A binder at this site has to deal with two kinds of chemistry at once: aromatic and aliphatic side chains displayed on helices, and a neighboring stretch of polar side chains and exposed backbone. It has to cover the first without burying the second unpartnered. The target is a DUF3795 domain-containing protein from unclassified Candidatus Cloacimonadota, and the binder is an antibody Fv. All structures and changes in binding described here are computed, and none has been checked by measurement.

Target sequence: MAKLLSACGLDCPTCECYLATISNDPEQKADIAKRWSTNYHAEIKAEDINCEGCMSTGKRFSWTEQCPIRACVVAKGYENCSQCADFPCPTNQFLYDAVPAAKLNIEELRK

Starting Fv: VH: EVQLVESGGGLVQPGGSLRLSCAASGFTISFYVMHWVRQAPGKGLEWVASINLIGGYTSYADSVKGRFTISADTSKNTAYLQMNSLRAEDTAVYYCARDRQLFFSGDSEGTYLDYWGQGTLVTVSS VL: DIQMTQSPSSLSASVGDRVTITCRASQSTDNEVAWYQQKPGKAPKLLIYSDDNLASGVPSRFSGSRSGTDFTLTISSLQPEDFATYYCQQSDKKLTFGQGTKVEIK

Folding the sequences together gives this model.
């Protein structure tokens, strides 16, 4: 299975926003927008459901602009945290505490 | 260790104002939806307000809409509840609570309040 | 808005008893339910999330289930520390709690 890693090591093909973007399915996007709006107490529209990966040059879900891990990786000119000598660090620890699989993906790249 | 500590409760007259604080430690509040839930003496739990800092959204129970304002200061890792035009029926212990869901995790599961503060008592009476 | 009607409002049971608490949603919802335990003078504690998942540190004698608009919390063998009030919660649009069920140990 081919992986596409975010800045922190999340596998973008496991994200429903990514999958809906790649399939370009308006009903899938509408369903995600409704569920994310309910679950995150937000007002997300189907037209907001666009993400080709947080490190892509294409579309990105707007909340990625506020991710401190992405900000750090972009500022250092890396593709993801695997290229950082200080890995793991306080900046990414909050995500790895919640999503250990993302850390494992980065560790595999550092081998 | 995740902790939430409420403060700012007290005795206030009807029509008065109070500001509650919820100081968080062990996590960053801007990455979670934060909630206020209250409990009148001898009564059940009542949701009051929610804030999604990343998205810039707030929501309120009908009973407090227009009178209460939820906000946060990320530099202090603290959420707030500004309570104006207080009424006797607002008398309660006010809890802040963290939604279990982390932003940027790639999944959305619903609202489940995994950490609560100890509560702060607001008493509204003459 | 979705209302959550909890039953019974209170019950008394002996240590070792099987206890069942039911919560009924006023209409069909796509959302899953949480259950909270609250001991006197303390904040609520998350027991069950997403209908049937145990929160961290919660004993396996607690379980949750769903049938249509009915949600059930079961304590398979009641222990003295389970004396508390229990609340269900849903979050379709707004957060709504049940009225609570007080469990007293005989």
């Amino acid at each position: 299975m081919a992986k596409l890693l975010s800045a922190c090591g999340l596998d973008c093909p496991t994200c429903e926003c990514y999958l809906a973007t790649i399939s370009n399915d308006p009903e899938q996007k509408a369903d995600i927008a409704k569920r994310w709006s309910t679950n995150y107490h937000a007002e997300i529209k189907a037209e907001d459901i666009n993400c080709e990966g947080c490190m892509s040059t294409g579309k990105r879900f707007s909340w990625t602009e506020q991710c401190p891990i992405r900000a750090c990786v972009v500022a250092k000119g890396y593709e993801n945290c695997s290229q950082c000598a200080d890995f793991p660090c306080p900046t990414n620890q909050f995500l790895y505490d919640a999503v250990p699989a993302a850390k494992l993906n980065i560790e595999e790249l550092r081998k | 260790e995740v902790q939430l500590v409420e403060s700012g409760g007290g005795l206030v007259q009807p029509g008065g104002s109070l500001r509650l604080s919820c100081a968080a430690s062990g996590f960053t509040i801007s990455f979670y939806v934060m909630h206020w839930v209250r409990q009148a003496p001898g009564k059940g739990l009542e949701w009051v307000a929610s804030i999604n800092l990343i998205g810039g959204y707030t929501s309120y129970a009908d009973s407090v809409k227009g009178r209460f304002t939820i906000s946060a200061d990320t530099s202090k890792n603290t959420a707030y509840l500004q309570m104006n035009s207080l009424r006797a029926e607002d008398t309660a212990v006010y809890y802040c609570a963290r939604d279990r869901q982390l932003f940027f995790s790639g999944d959305s599961e619903g609202t489940y309040l995994d950490y609560w503060g100890q509560g702060t008592l607001v008493t509204v009476s003459s | 808005d979705i209302q959550m009607t909890q039953s019974p409002s209170s019950l008394s049971a002996s240590v070792g008893d099987r206890v069942t608490i039911t919560c009924r949603a006023s209409q069909s919802t796509d959302n899953e339910v949480a259950w909270y335990q609250q001991k006197p003078g303390k904040a609520p504690k998350l027991l069950i999330y997403s209908d049937d998942n145990l929160a961290s540190g919660v004993p396996s004698r607690f379980s949750g289930s769903r049938s249509g608009t009915d949600f059930t919390l079961t304590i398979s063998s009641l222990q003295p520390e389970d004396f508390a009030t229990y609340y269900c919660q849903q979050s379709d649009k707004k957060l709504t709690f049940g009225q609570g069920t007080k469990v007293e140990i005989k």

Numbering runs sequentially along each chain, not by an antibody scheme. Each variant is built on, and compared with, the best design so far, which I call the baseline.

Start with heavy-chain Phe103Glu in CDR-H3, where the phenyl ring lies against target Tyr40 and Trp63. The binder bearing it is predicted to engage the target far less tightly than the baseline does. Glu103 makes only a backbone hydrogen bond to Tyr40, and the pose shifts. A carboxylate is probably a poor substitute for a hydrophobic group between two aromatics.

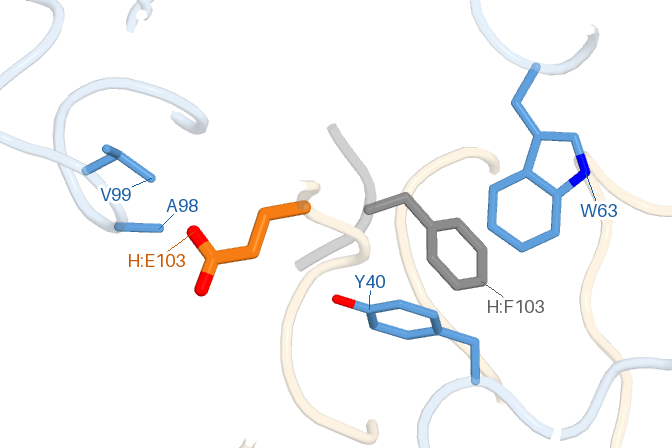
Heavy-chain Phe103Glu near target Tyr40 and Trp63, with the old side chain gray, the new one orange and target residues blue. Throughout, dashed lines are the polar contacts of just the one model drawn; the text goes by what most predictions agree on, which may be fewer bonds.

Next is heavy-chain Tyr57Ala + light-chain Asn31His. Tyr57, in CDR-H2, covers target Ala42 and Glu43 and hydrogen-bonds to the Glu43 backbone, while Asn31 grazes target Thr38 and Asn39. In the predictions, this variant performs worse than the baseline. Ala57 reaches only Ala42, and His31 stays marginal. Losing the tyrosine's contacts is the likelier cause, though the edits are not separated.

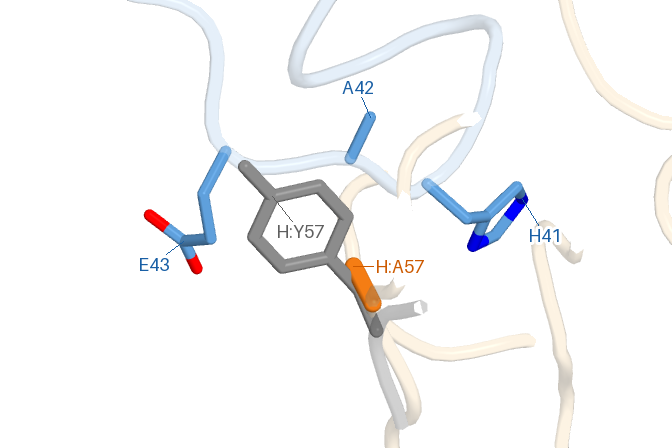
Heavy-chain Tyr57Ala beside target His41, Ala42 and Glu43.

Heavy-chain Asn52Asp changes a CDR-H2 amide that hydrogen-bonds to the backbone of target Tyr40. Predicted binding comes out far weaker than for the baseline. No reliable pose emerges, so there are no contacts to inspect. If the amide donates to a backbone carbonyl, aspartate would replace that donor with a repulsive charge.

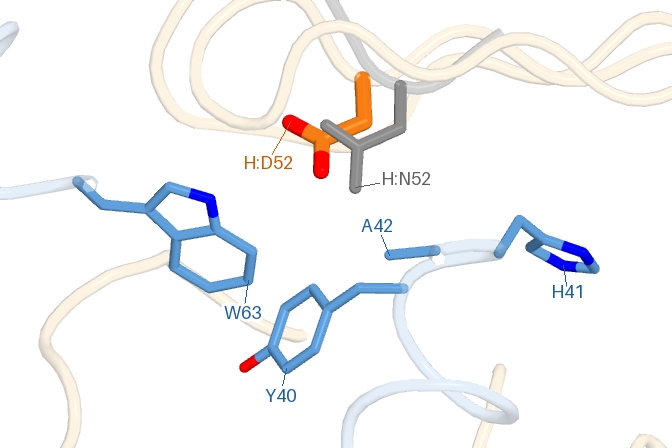
Heavy-chain Asn52Asp with target Tyr40, His41, Ala42 and Trp63.

Heavy-chain Asp99Leu alters the base of CDR-H3, where the aspartate only brushes target Asn39 and His41. It gives a predicted affinity that is compromised. Leu99 hardly reaches Asn39, and heavy-chain Gln101 loses its hold on target Asn39 and Tyr40. The aspartate may help organize the loop.

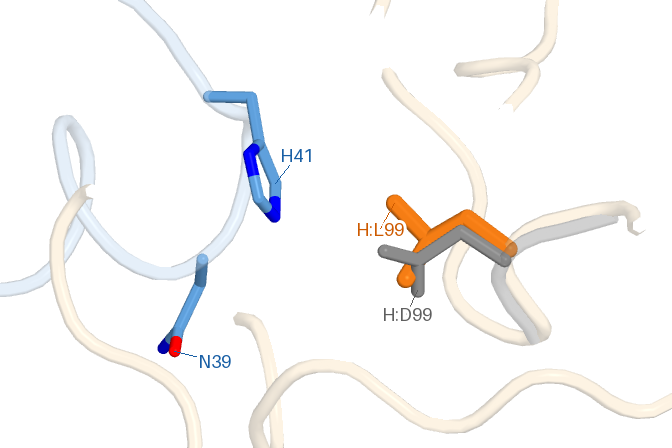
Heavy-chain Asp99Leu near target Asn39 and His41.

Heavy-chain Asp99Tyr puts an aromatic ring at the same lightly touching position. This variant is a drop, expected to bind worse. Tyr99 does reach target Asn39 and Tyr40, but the hydrogen bonds from heavy-chain Gln101 to Asn39 and Thr111 to His41 disappear. Both bulkier replacements seem to disturb their neighbors.

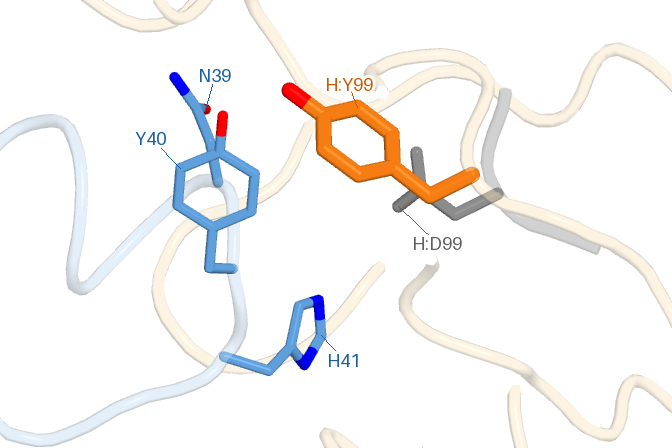
Heavy-chain Asp99Tyr with target Asn39, Tyr40 and His41.

Heavy-chain Phe31Tyr adds a hydroxyl to the CDR-H1 ring resting on target Pro68 and Phe94. This binder is predicted to engage the target more tightly and becomes the baseline. Tyr31 has the same partners, so the contacts do not explain the gain. Perhaps the hydroxyl suits a partly exposed edge.

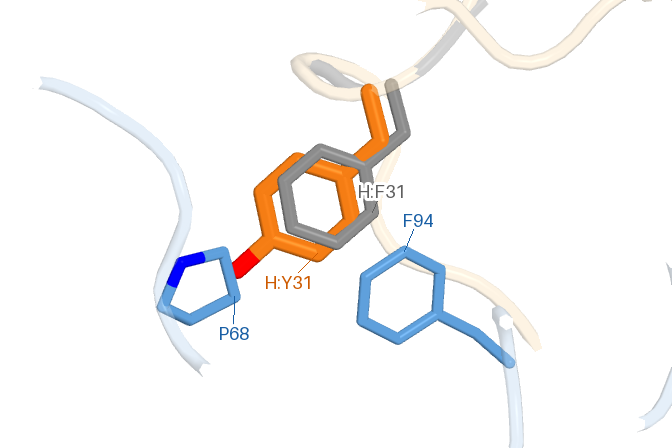
Heavy-chain Phe31Tyr against target Pro68 and Phe94.

Heavy-chain Tyr31Leu + Gly106Ser changes that ring along with a CDR-H3 glycine that skims target Leu10 and Cys15. Computed performance is on par with the baseline, which stays. Leu31 still meets Pro68 and Phe94, and Ser106 sits loosely near target Asn39 and Tyr40. Heavy-chain Phe27 and Thr28 move onto Phe94, possibly compensating for the missing ring.

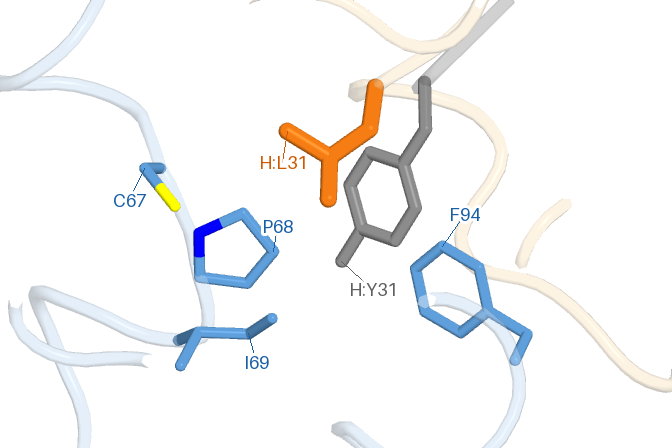
Heavy-chain Tyr31Leu with target Cys67, Pro68, Ile69 and Phe94.

Heavy-chain Gln101Ile + Ser105Ile makes CDR-H3 greasier. Gln101 hydrogen-bonds to the target Asn39 backbone and leans on Tyr40, while Ser105 is just within reach of target Leu10, Leu95 and Val99. Modelled binding comes out about equal, so neither edit is kept. The pose shifts: Ile101 takes over target Phe94 and Leu95 from heavy-chain Leu102, and Ile105 meets target Trp36 and Tyr40. The loop appears simply to trade contacts.

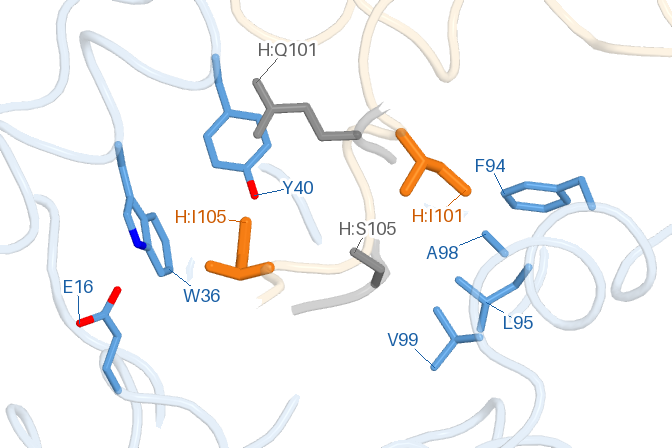
Heavy-chain Gln101Ile + Ser105Ile among target Trp36, Tyr40, Phe94, Leu95 and Ala98.

Heavy-chain Tyr57Trp enlarges the ring lying over target Ala42 and Glu43. The expected affinity is compromised. Trp57 covers both residues but lacks the hydrogen bond to the Glu43 backbone. Alanine lacked it too, which suggests that the tyrosine hydroxyl matters.

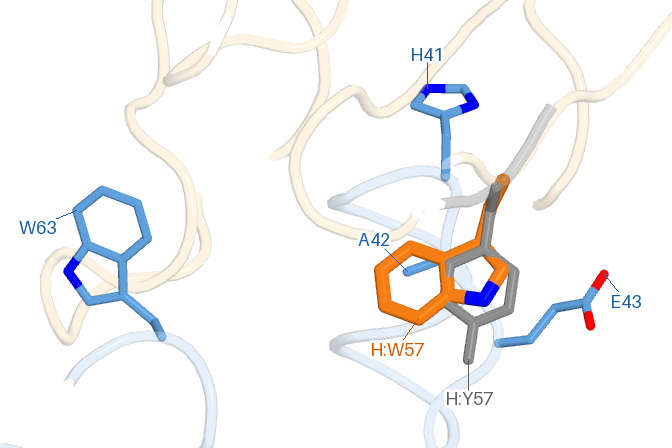
Heavy-chain Tyr57Trp with target His41, Ala42, Glu43 and Trp63.

In heavy-chain Leu102Asn + Phe103Leu, the outgoing leucine touches target Phe94 and Leu95, and the phenylalanine touches target Tyr40 and Trp63. This variant is a keeper, predicted to bind better, and is the new baseline. Asn102 retains only Phe94, Leu103 retains both aromatics, and the heavy-chain Gly106 backbone gains a hydrogen bond to Tyr40. The loop may settle more comfortably, but neither edit can be credited alone.

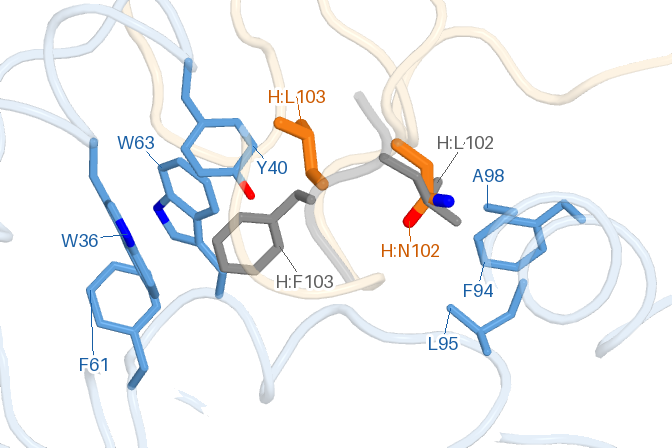
Heavy-chain Leu102Asn + Phe103Leu near target Tyr40, Trp63, Phe94 and Leu95.

Light-chain Leu95Ala trims a CDR-L3 side chain that touches target His41. The binder is predicted to engage as tightly as the baseline does, and the edit is left out. Ala95 has no lasting contact, while heavy-chain Ser50 gains a hydrogen bond to His41 that may make up the difference.

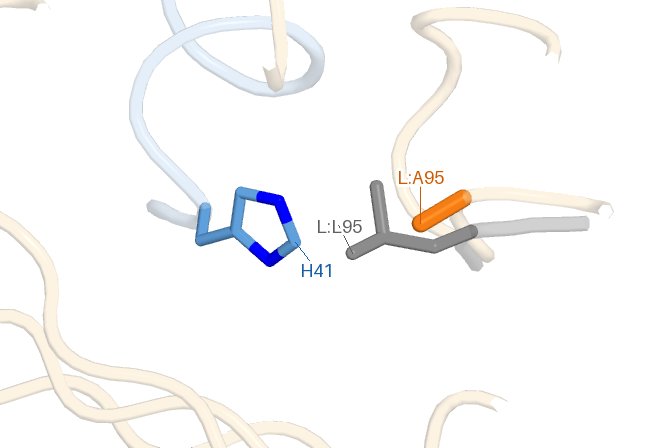
Light-chain Leu95Ala beside target His41.

Heavy-chain Tyr32Ile replaces a CDR-H1 residue that only grazes target Phe94. In the calculations it performs far worse than the baseline. Ile32 makes no persistent contact, but so small a loss hardly explains the result. The ring may instead brace the surrounding loops.

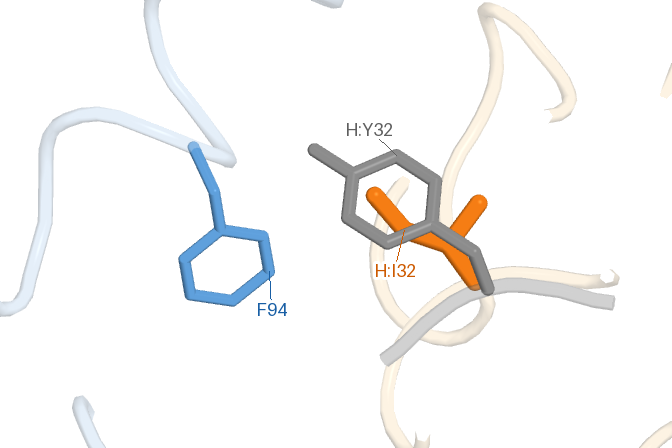
Heavy-chain Tyr32Ile near target Phe94.

Heavy-chain Gln101Asn shortens the amide that reaches target Tyr40 and the Asn39 backbone. Predicted binding comes out about equal, and the baseline stands. Asn101 no longer holds the target at all, so the glutamine's contacts look dispensable here.

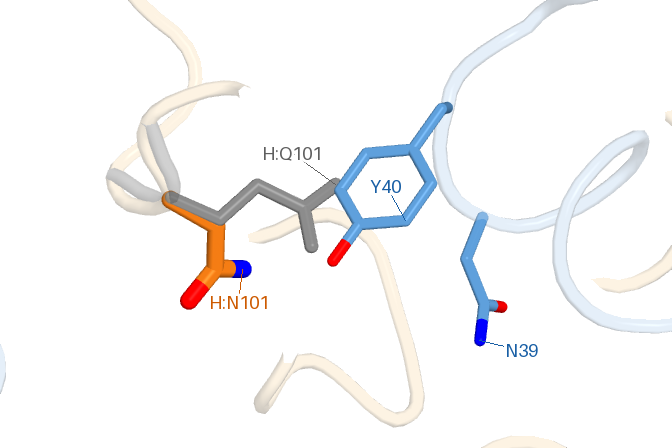
Heavy-chain Gln101Asn with target Asn39 and Tyr40.

Heavy-chain Tyr31Ile + light-chain Leu95Ser changes the ring on target Pro68 and Phe94 and the leucine on target His41. The modelled affinity is severely compromised. Ile31 keeps both partners, while Ser95 loses His41. Since Leu31 and Ala95 each appeared in a neutral variant, isoleucine's beta-branching or serine's polarity could be responsible, alone or together.

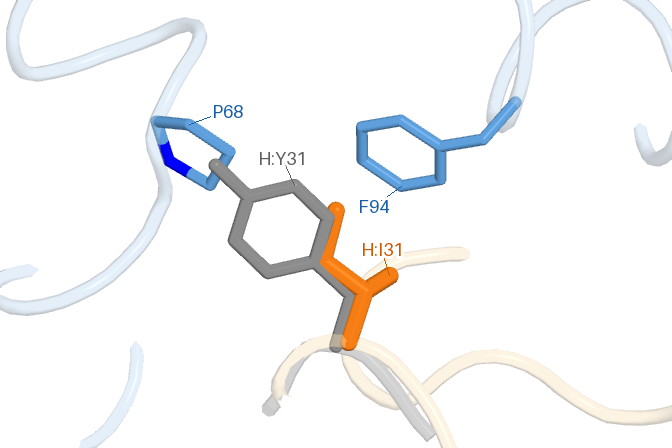
Heavy-chain Tyr31Ile against target Pro68 and Phe94.

Heavy-chain Gly106Phe adds a side chain where the only contact is a backbone hydrogen bond to target Tyr40. It is a keeper, predicted to bind better, and joins the baseline. Phe106 nestles against target Trp36, Phe61, Trp63 and Thr64, and the heavy-chain Ser108 backbone picks up a bond to Tyr40. The ring probably fills an aromatic hollow that glycine left empty. Heavy-chain Asp107 also leaves target Glu16, which may relieve charge repulsion.

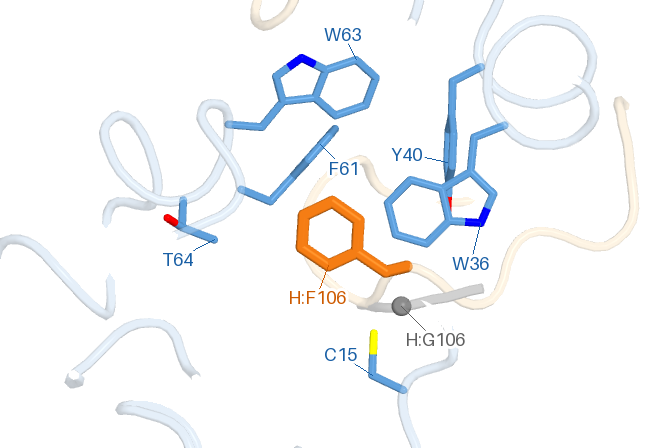
Heavy-chain Gly106Phe among target Trp36, Tyr40, Phe61, Trp63 and Thr64.

Heavy-chain His35Gln swaps a CDR-H1 imidazole lying against target His41 for an amide. The prediction is no gain, no loss, so His35 stays. Gln35 and heavy-chain Ser50 both hydrogen-bond to His41, apparently an even exchange for the ring contact.

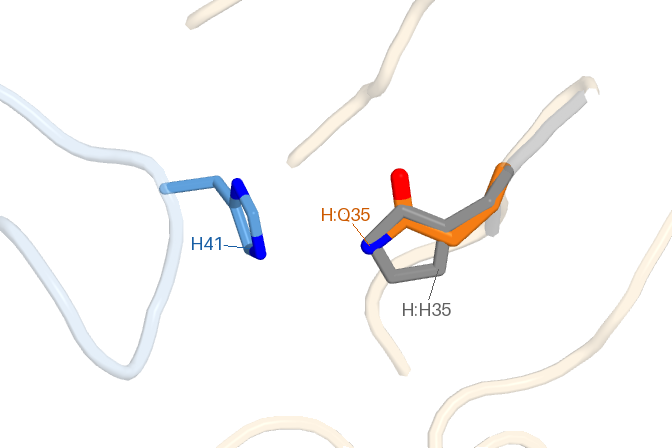
Heavy-chain His35Gln beside target His41.

The best design overall carries heavy-chain Phe31Tyr + Leu102Asn + Phe103Leu + Gly106Phe, with the light chain unchanged. It is predicted to bind far better than the starting Fv.

Final Fv: VH: EVQLVESGGGLVQPGGSLRLSCAASGFTISYYVMHWVRQAPGKGLEWVASINLIGGYTSYADSVKGRFTISADTSKNTAYLQMNSLRAEDTAVYYCARDRQNLFSFDSEGTYLDYWGQGTLVTVSS VL: DIQMTQSPSSLSASVGDRVTITCRASQSTDNEVAWYQQKPGKAPKLLIYSDDNLASGVPSRFSGSRSGTDFTLTISSLQPEDFATYYCQQSDKKLTFGQGTKVEIK

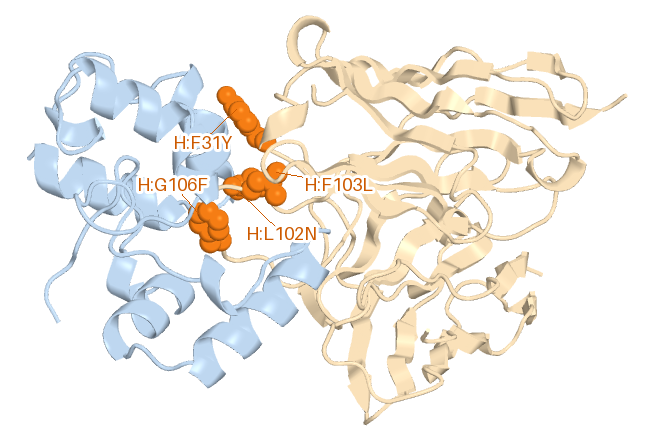
The final complex, with the target pale blue, the binder pale orange and side chains that differ from the start as orange spheres.

The predictions favor hydrophobic side chains at the tip of CDR-H3: heavy-chain Leu103 against target Tyr40 and Trp63, Phe104 against Pro68 and Phe94, and Phe106 in the hollow around Trp36, Phe61 and Trp63. Heavy-chain Tyr31 is preferred to phenylalanine over Pro68 and Phe94, and position 102 accepts a polar asparagine, at least alongside Leu103.

Along target residues 40 to 43, they favor specific hydrogen-bond partners: the neutral amide of heavy-chain Asn52 for the Tyr40 backbone and heavy-chain Tyr57 for the Glu43 backbone. There is more latitude at heavy-chain 35 and 101, and light-chain 95 tolerates alanine.

They argue against acidic residues at heavy-chain 52 and 103, tryptophan at 57, and combining heavy-chain Ile31 with light-chain Ser95. They also favor keeping heavy-chain Tyr32 and Asp99, which scarcely touch the target but may hold the binding loops in shape.